Q: What chemical problem does this site on a gammaproteobacterial methyltransferase pose for an antibody Fv?

A: It mixes acidic side chains, arginines and exposed hydrophobic groups across strands, loops and helices. A binder has to cover the greasy parts without burying charges unpaired. The structures and binding effects discussed here are all computed estimates that only experiments could confirm.

Q: The target sequence is WLASEPARILDLCTGSGCIGIGAADVFPEAEVVLADLSFEALEVANQNIERHGLDGRVYSVQGDGFGGLPGQRFDLILSNPP

The starting Fv is VH: QVQLQHSGGGLEQPGGSLRISCAASGFTVYEYPMSWVRQAPGKGLQWVSTIILFSDDTHYADSVRGRFTVSRDTSKNMVYLQMNSLRVEDTALYYCVKRRGYSAFWGQGTLVTVSS VL: DIQMTQSPATLSVSPGETVTLSCRASQSIKRVLAWYRHKAGQAPMILVSGASKLASGAPARFSGSGYGTEFTLTITSLQSEDFAVYYCLQLKRLLGTFGQGTKVEVK

Computed backbone of the complex, before any changes:
């Protein structure tokens, strides 16, 4: 259980983005980053962000590194590695 | 703690180019969506461009697409707006804006004047 | 594109009056709407976020309401600093969209 609502969420290896977009629903004030190395996955994630009207606080990013210390930049990290 | 310091505003001719800058302190510009918003004299506010966090993805209002480029220099913690093919209607006070979710922090702005 | 339409364009009122400003979105933005007060030569000041949440540092005389496409800002007991331009802003999209503004001026 979280002690407080997360303000910034990272979804690593997001694929289509469904887990991170779901987290955006649960935490309506949170900023969510959807990260994946696959360009094709991020195209699908972007379409899903757009369809849900979330592009103001949900962002797709190609990459796997966030300064080596992602826990210091994010309050919650979701991971579904392949 | 968060501060946004503007520079580079001034007078240009139509068809000219100008780069305006925003120096940030109290946060890292790479880690937040950074935007430019402008207000022409006697007009309302207009969202001009945004550069996405953790990437180089950029988005532009239709009125500036193809003429303006937003970028950042993470090593200097700077955000830039390169304005090419300037038009008189680009005359405005330009604000650098730090976004976090649905909230925003605004700098004081820098004036760009485009006239013959 | 989400277009924001404000009414009225101009409102002439006396200090101490209560006023209500309107904002309409071209499609549902749920509650993702902010209200700003803007005096010339200053950065815009946020008054209300999330359609109805009073922003930190904003005077308590401001209140917002609405959901979906129809939103209002109410200013009770207008003060001298409230004679300014007011903007609604949708932040549901990556590029925000402002309404054209409502100028509140002294009668």
């Amino acid at each position: 259980w979280l002690a407080s609502e997360p303000a910034r969420i990272l979804d690593l290896c997001t694929g289509s983005g469904c887990i991170g977009i779901g987290a955006a629903d649960v935490f309506p004030e949170a900023e969510v980053v959807l990260a994946d190395l696959s360009f094709e996955a991020l195209e699908v994630a972007n379409q899903n962000i757009e369809r849900h009207g979330l592009d103001g606080r949900v962002y797709s990013v190609q990459g796997d590194g966030f300064g080596g210390l992602p826990g210091q930049r994010f309050d919650l990290i979701l991971s579904n590695p392949p | 703690q968060v501060q946004l310091q503007h520079s580079g505003g001034g007078l240009e001719q139509p068809g000219g180019s100008l780069r305006i800058s925003c120096a940030a302190s109290g946060f890292t510009v790479y880690e937040y969506p950074m935007s430019w918003v402008r207000q022409a004299p006697g007009k309302g506010l207009q969202w001009v461009s945004t550069i996405i966090l953790f990437s180089d993805d950029t988005h532009y209002a239709d009125s500036v697409r193809g003429r303006f480029t937003v970028s950042r220099d993470t090593s200097k913690n700077m955000v830039y707006l390169q304005m090419n093919s300037l038009r008189v209607e680009d005359t405005a006070l330009y604000y650098c804006v730090k976004r976090r979710g649905y909230s925003a922090f605004w700098g004081q702005g820098t004036l760009v004047t485009v006239s013959s | 594109d989400i277009q924001m339409t404000q009414s009225p364009a101009t409102l002439s009122v006396s200090p101490g009056e209560t006023v209500t400003l309107s904002c309409r979105a071209s499609q549902s933005i749920k509650r993702v709407l902010a209200w700003y007060r803007h005096k010339a030569g200053q950065a815009p000041m946020i008054l209300v976020s999330g359609a109805s949440k009073l922003a930190s540092g904003a005077p308590a005389r401001f209140s917002g309401s609405g959901y979906g496409t129809e939103f209002t800002l109410t200013i009770t007991s207008l003060q001298s600093e409230d004679f300014a331009v007011y903007y609604c802003l949708q932040l549901k999209r990556l590029l925000g969209t402002f309404g054209q503004g409502t100028k509140v001026e002294v009668k």

How do they meet?

A: The heavy chain (HC) lies against target R8, V33, Y59, V61, F66 and R73, while the light chain (LC) meets the loop around target D55 and G56. Binder residues always carry HC or LC here, and numbering is sequential along each chain.

Q: The first candidate is G to I at HC position 101, in CDR-H3, where glycine only grazes target E31 and G56. Does it reduce binding?

A: No, predicted binding increases, and this becomes the best design so far. Isoleucine packs against target A30, E31 and R57, probably filling space that glycine leaves empty. Even charged residues have aliphatic stems to pack against.

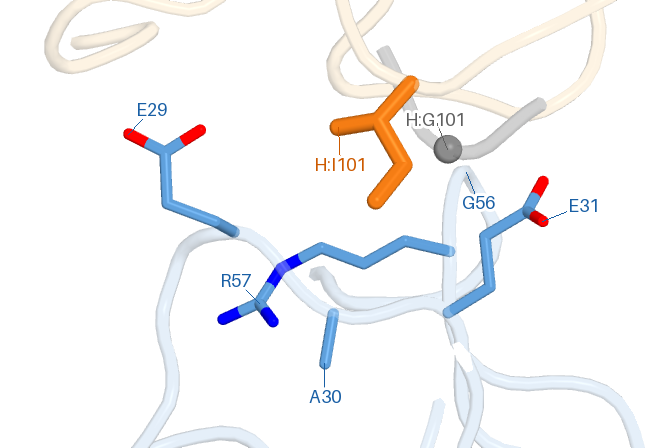
G to I at HC 101, with the old residue gray, the new one orange, and target E29, A30, E31, G56 and R57 blue. Only one of the repeated predictions is pictured each time, with dashes for its possible hydrogen bonds; only those that persist from model to model count as bonds in the text.

Q: LC L94, in CDR-L3, touches target D55 and Y59, and its backbone hydrogen bonds to D55. How would you classify the effect of L to P at position 94?

A: Predicted binding is sharply decreased, with no reliable pose. Proline has no backbone NH to donate, which may matter in this setting, but there are no contacts to check that against.

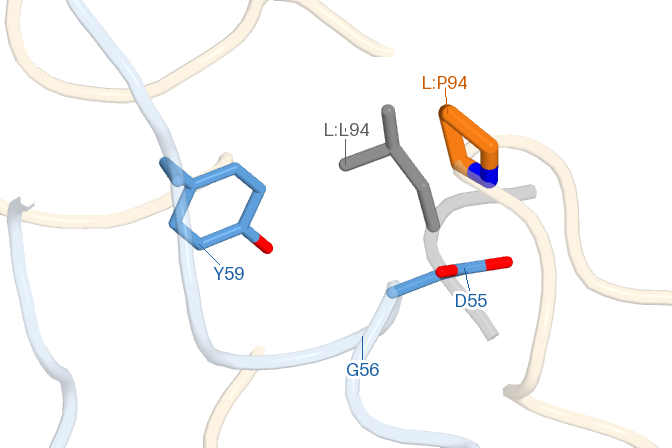
L to P at LC 94, with target D55, G56 and Y59.

Q: Is binding preserved with L to F at LC position 94, replacing that same leucine beside target D55 and Y59?

A: No, it is predicted to fall steeply, again without a trustworthy pose. Phenylalanine keeps the NH, so its bulk may be the difficulty. Leucine stays.

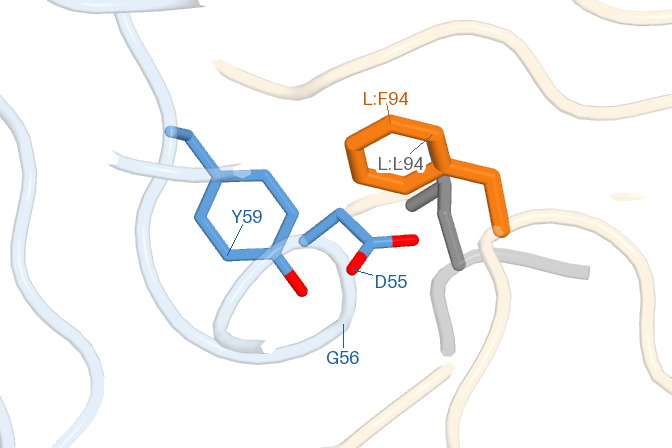
L to F at LC 94, with target D55, G56 and Y59.

Q: HC Y102, in CDR-H3, now hydrogen bonds to the backbone of target P28 and rests on target E29. Is the binder improved by Y to A at position 102?

A: It appears so in the prediction, and the alanine is carried forward. It hardly reaches target E29, but HC R99 gains a hydrogen bond to target Y59, and HC R100 packs against target R8 and E31. Removing the ring may let the loop settle better.

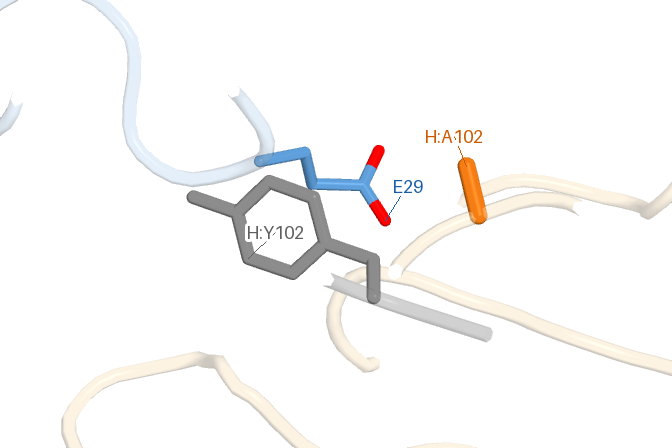
Y to A at HC 102 beside target E29, with the old binder laid onto the new pose.

Q: Next come K to Y at LC position 92 and L to P at LC position 94. The lysine touches target G53 and shares a backbone hydrogen bond with target G56, while the leucine's backbone bonds to target D55. Does the pair reduce binding?

A: Yes, predicted binding drops greatly, and the pair is discarded. Tyrosine keeps the lysine's contacts. Proline lies against target D55 and G56 without the hydrogen bond, and the pose shifts. Losing that bond may contribute, though the substitutions cannot be separated here.

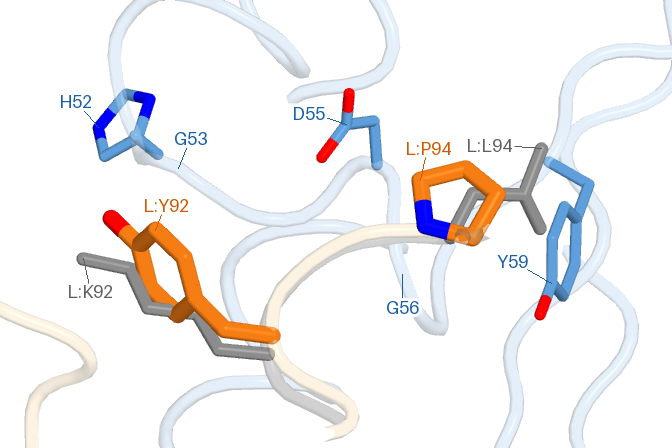
K to Y at LC 92 and L to P at LC 94, with target H52, G53, D55, G56 and Y59.

Q: HC L53, in CDR-H2, contacts target V33 and Y59, and LC R31, in CDR-L1, contacts target P28. How would you classify L to P at HC position 53 together with R to V at LC position 31?

A: Predicted binding is increased, and both join the best design so far. Proline keeps the contact with target Y59, and valine the one with target P28. HC F54 takes over target V33, and HC Y32 gains a hydrogen bond to target R8. Compact nonpolar groups plausibly suit both spots, but neither substitution can take the credit alone.

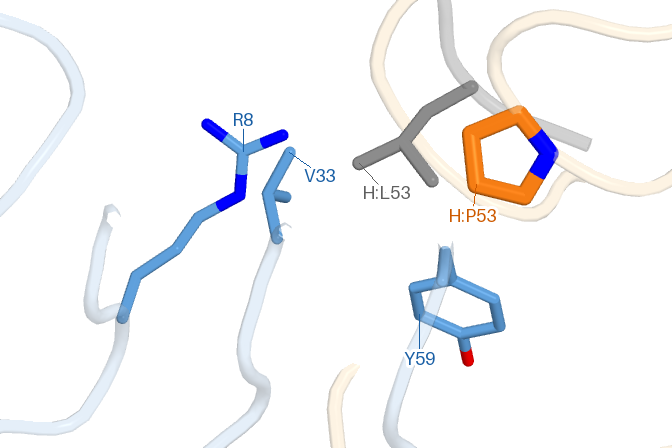
L to P at HC 53, with target R8, V33 and Y59.

Q: HC R99, in CDR-H3, hydrogen bonds to target Y59 and the backbone of target G56. Is binding preserved with R to H at position 99?

A: No, a large reduction is predicted. Histidine bonds to target E31 instead, while HC R100 loses its salt bridge and HC I101 its backbone bond to that glutamate. Histidine is probably too short to do the arginine's job.

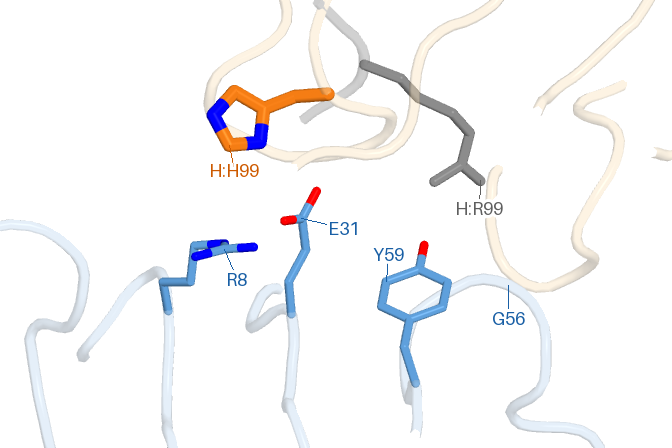
R to H at HC 99, with target R8, E31, G56 and Y59.

Q: HC P33, in CDR-H1, sits against target Y59. Is the binder improved by P to T at position 33?

A: It appears not; modelled binding worsens greatly. Threonine hydrogen bonds to target Y59, but CDR-H3 loses some of its hold on target E31. The new bond apparently cannot replace proline's nonpolar surface and rigidity.

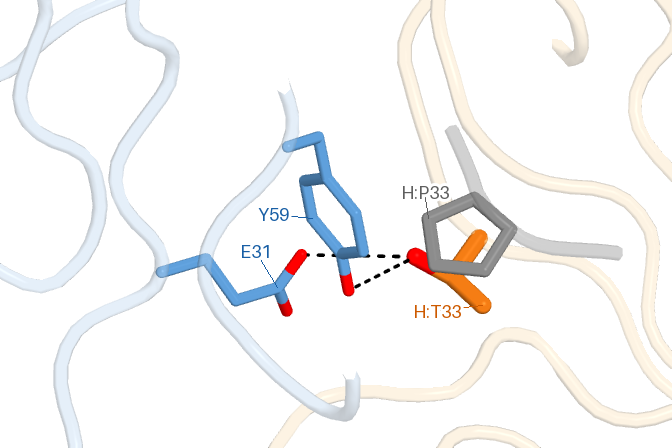
P to T at HC 33, with target E31 and Y59.

Q: HC E31, in CDR-H1, forms a salt bridge with target R73 and a backbone bond to target R8. LC S49, in the framework, hydrogen bonds to target E29. Does E to G at HC position 31 with S to N at LC position 49 reduce binding?

A: Yes, the predicted loss is large. Glycine keeps the backbone bond but cannot form the salt bridge, asparagine only brushes target E29, and the pose moves. Either lost polar contact could be responsible.

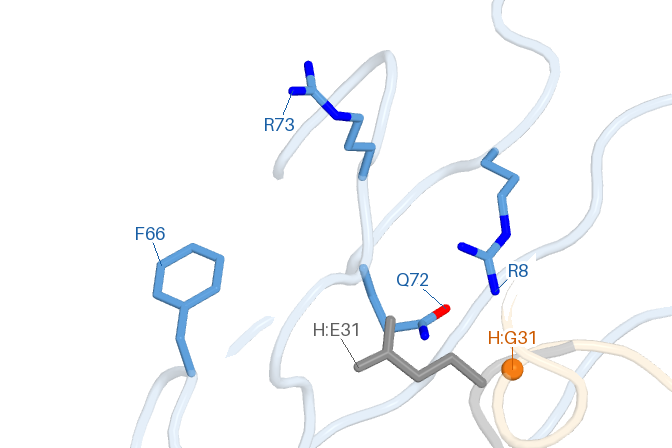
E to G at HC 31, with target R8, F66, Q72 and R73.

Q: HC Y32 packs against target R8 and hydrogen bonds to it, next to HC P33 on target Y59. How would you classify Y to F at position 32 with P to E at position 33?

A: Binding is strongly decreased in the prediction, and no dependable pose emerges. Putting a charge where proline meets an aromatic ring could be costly, but this pair alone cannot establish that.

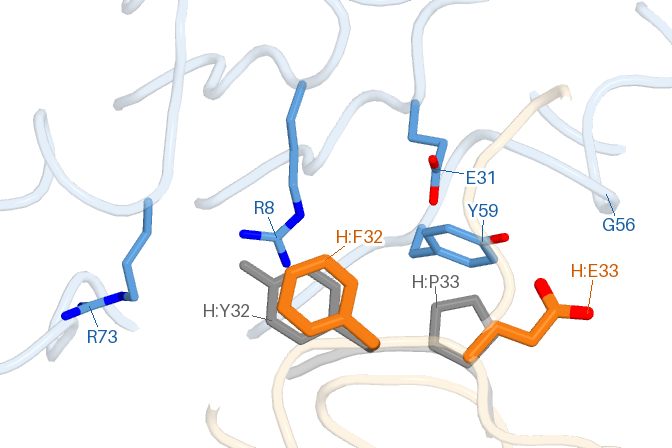
Y to F at HC 32 and P to E at HC 33, laid onto the earlier pose, with target R8, E31, G56, Y59 and R73.

Q: HC I101 now contacts target E29, E31 and R57, with a backbone bond to target E31. Is binding preserved with I to G at position 101?

A: No, it is predicted to be much weaker. Glycine barely reaches target E29, A30 and E31, and the neighbouring arginines lose contacts too. This mirrors the first candidate and suggests that the isoleucine braces the loop as well as filling space.

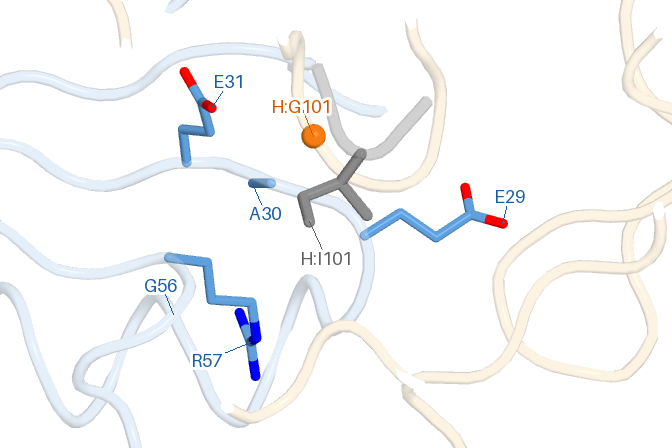
I to G at HC 101, with target E29, A30, E31, G56 and R57.

Q: HC P53 rests on target Y59. Is the binder improved by P to S at position 53?

A: It appears not; computed binding is far worse. Serine makes only glancing contact with target R8, Y59 and V61, and HC R100 ends up near the like charge of target R8. Leucine and proline both pack here, so the position seems to need nonpolar surface.

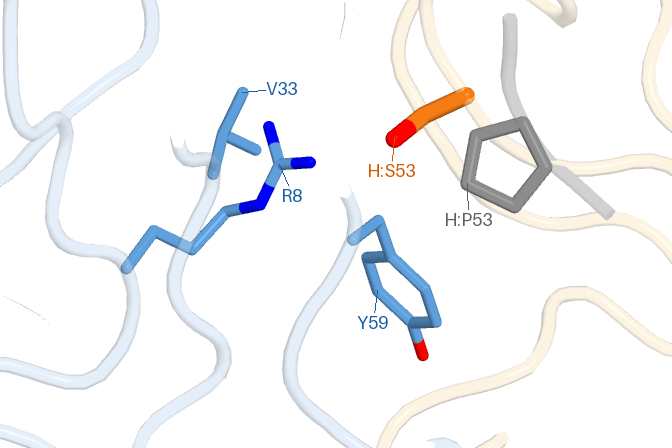
P to S at HC 53, with target R8, V33 and Y59.

Q: The backbone of LC G50, in CDR-L2, hydrogen bonds to target E29. Does G to K at position 50 reduce binding?

A: Yes, the prediction shows a steep drop. Lysine keeps the bond and packs against target E29, but forms no salt bridge. LC V31 loses target P28, and HC R100 again approaches target R8. A long side chain here may push the interface out of alignment.

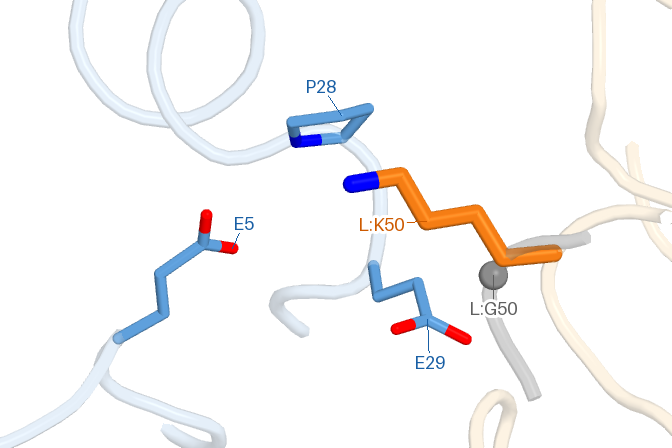
G to K at LC 50, with target E5, P28 and E29.

Q: HC R100 packs against target E31 and forms a salt bridge with it, while LC K53, in CDR-L2, just skims target E29. How would you classify R to K at HC position 100 with K to R at LC position 53?

A: Predicted binding is greatly decreased. The new arginine forms salt bridges with target E5 and E29, but the new lysine scarcely meets target E31, and HC I101 loses its backbone bond there. The contacts at target E31 may matter more than those gained, though neither substitution is tested alone.

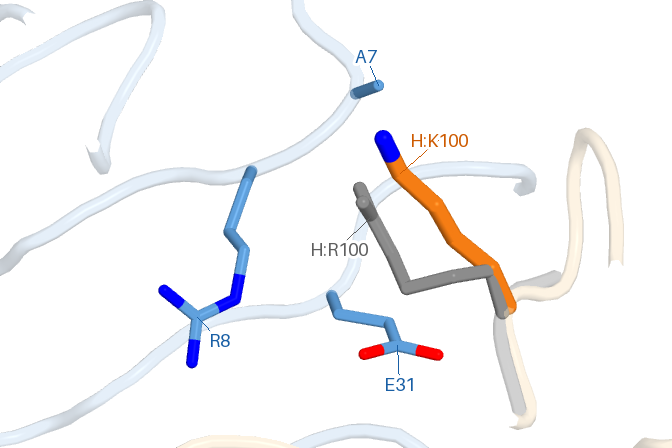
R to K at HC 100, with target A7, R8 and E31.

Q: Is binding preserved with only Y to F at HC position 32, whose tyrosine packs against and hydrogen bonds to target R8?

A: Yes, it is essentially preserved in the prediction, and the best design so far keeps its tyrosine. Phenylalanine still packs against target R8, so the hydroxyl looks dispensable. Losing that bond is therefore unlikely to explain the other declines, and suspicion in the earlier pair falls on the glutamate at HC 33.

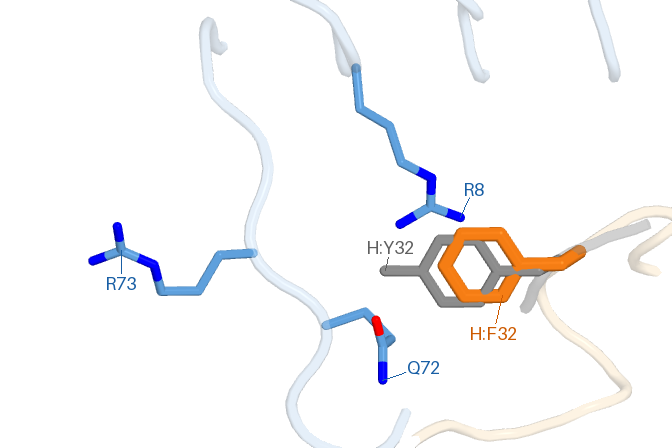
Y to F at HC 32, with target R8, Q72 and R73.

Q: HC D57, in CDR-H2, has no consistent target contact, and LC L94 now lies against target G56 and Y59. Is the binder improved by D to T at HC position 57 with L to P at LC position 94?

A: It appears so; predicted binding rises, and both are kept. Threonine makes no consistent contact either, while proline packs against target D55 and G56. HC I52 regains target Y59, and LC K53 forms a salt bridge with target E5. Unlike in the earlier proline candidates, the leucine being replaced has no backbone bond to target D55, so proline may cost less. Removing the aspartate's charge could also help, and the credit cannot be divided.

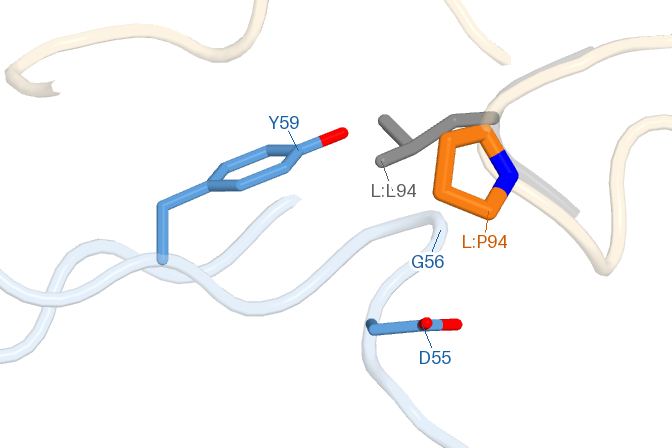
L to P at LC 94, with target D55, G56 and Y59.

Q: HC R99 still bonds to target G56 and Y59, and LC L91, in CDR-L3, lightly touches target G56. Does R to K at HC position 99 with L to S at LC position 91 reduce binding?

A: Yes, a large decrease is predicted. Lysine makes neither hydrogen bond, serine stays marginal, and HC I101 loses its hold on target E31. Together with the histidine result, this suggests a need for arginine's long, forked group of donors, although the serine may share the blame.

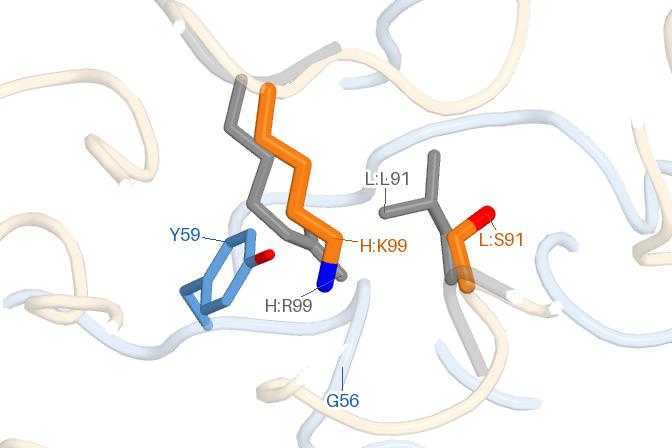
R to K at HC 99 and L to S at LC 91, with target G56 and Y59.

Q: Which design is best overall?

A: The one carrying HC P53, T57, I101 and A102 with LC V31 and P94. It is predicted to bind far better than the start, with moderate confidence in the modelled interface.

Its sequence is VH: QVQLQHSGGGLEQPGGSLRISCAASGFTVYEYPMSWVRQAPGKGLQWVSTIIPFSDTTHYADSVRGRFTVSRDTSKNMVYLQMNSLRVEDTALYYCVKRRIASAFWGQGTLVTVSS VL: DIQMTQSPATLSVSPGETVTLSCRASQSIKVVLAWYRHKAGQAPMILVSGASKLASGAPARFSGSGYGTEFTLTITSLQSEDFAVYYCLQLKRPLGTFGQGTKVEVK

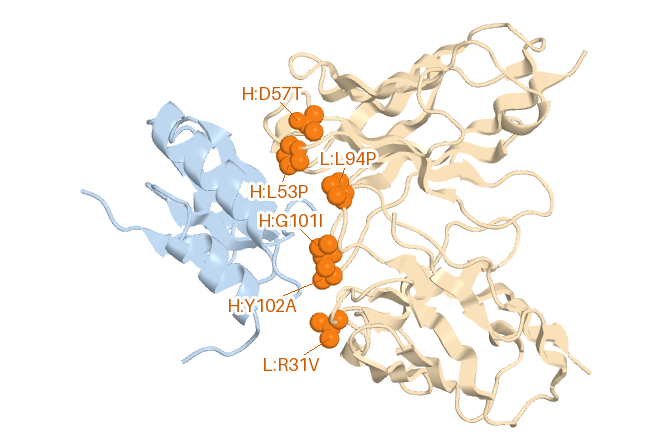
The final complex, with the target pale blue, the binder pale orange, and side chains that differ from the start as orange spheres.

Q: What does this target want from a binder?

A: The predictions favor a CDR-H3 with arginine at HC 99 for target G56 and Y59, arginine at HC 100 for target E31, a hydrophobic filler at HC 101 and a small residue at HC 102.

They also favor nonpolar prolines at HC 33 and 53 against target Y59, and an aromatic ring at HC 32 against target R8. HC F54, never varied, covers target V33, V61 and F66. Around these, the best model pairs HC E31 with target R73, LC K53 with target E5 and E29, and LC R93 with target D55.

The predictions argue against polar replacements at HC 33 or 53, shortening the CDR-H3 arginines, emptying HC 101, or adding bulk at LC 50 or 94. Proline at LC 94 is favored only in the later background, alongside HC T57.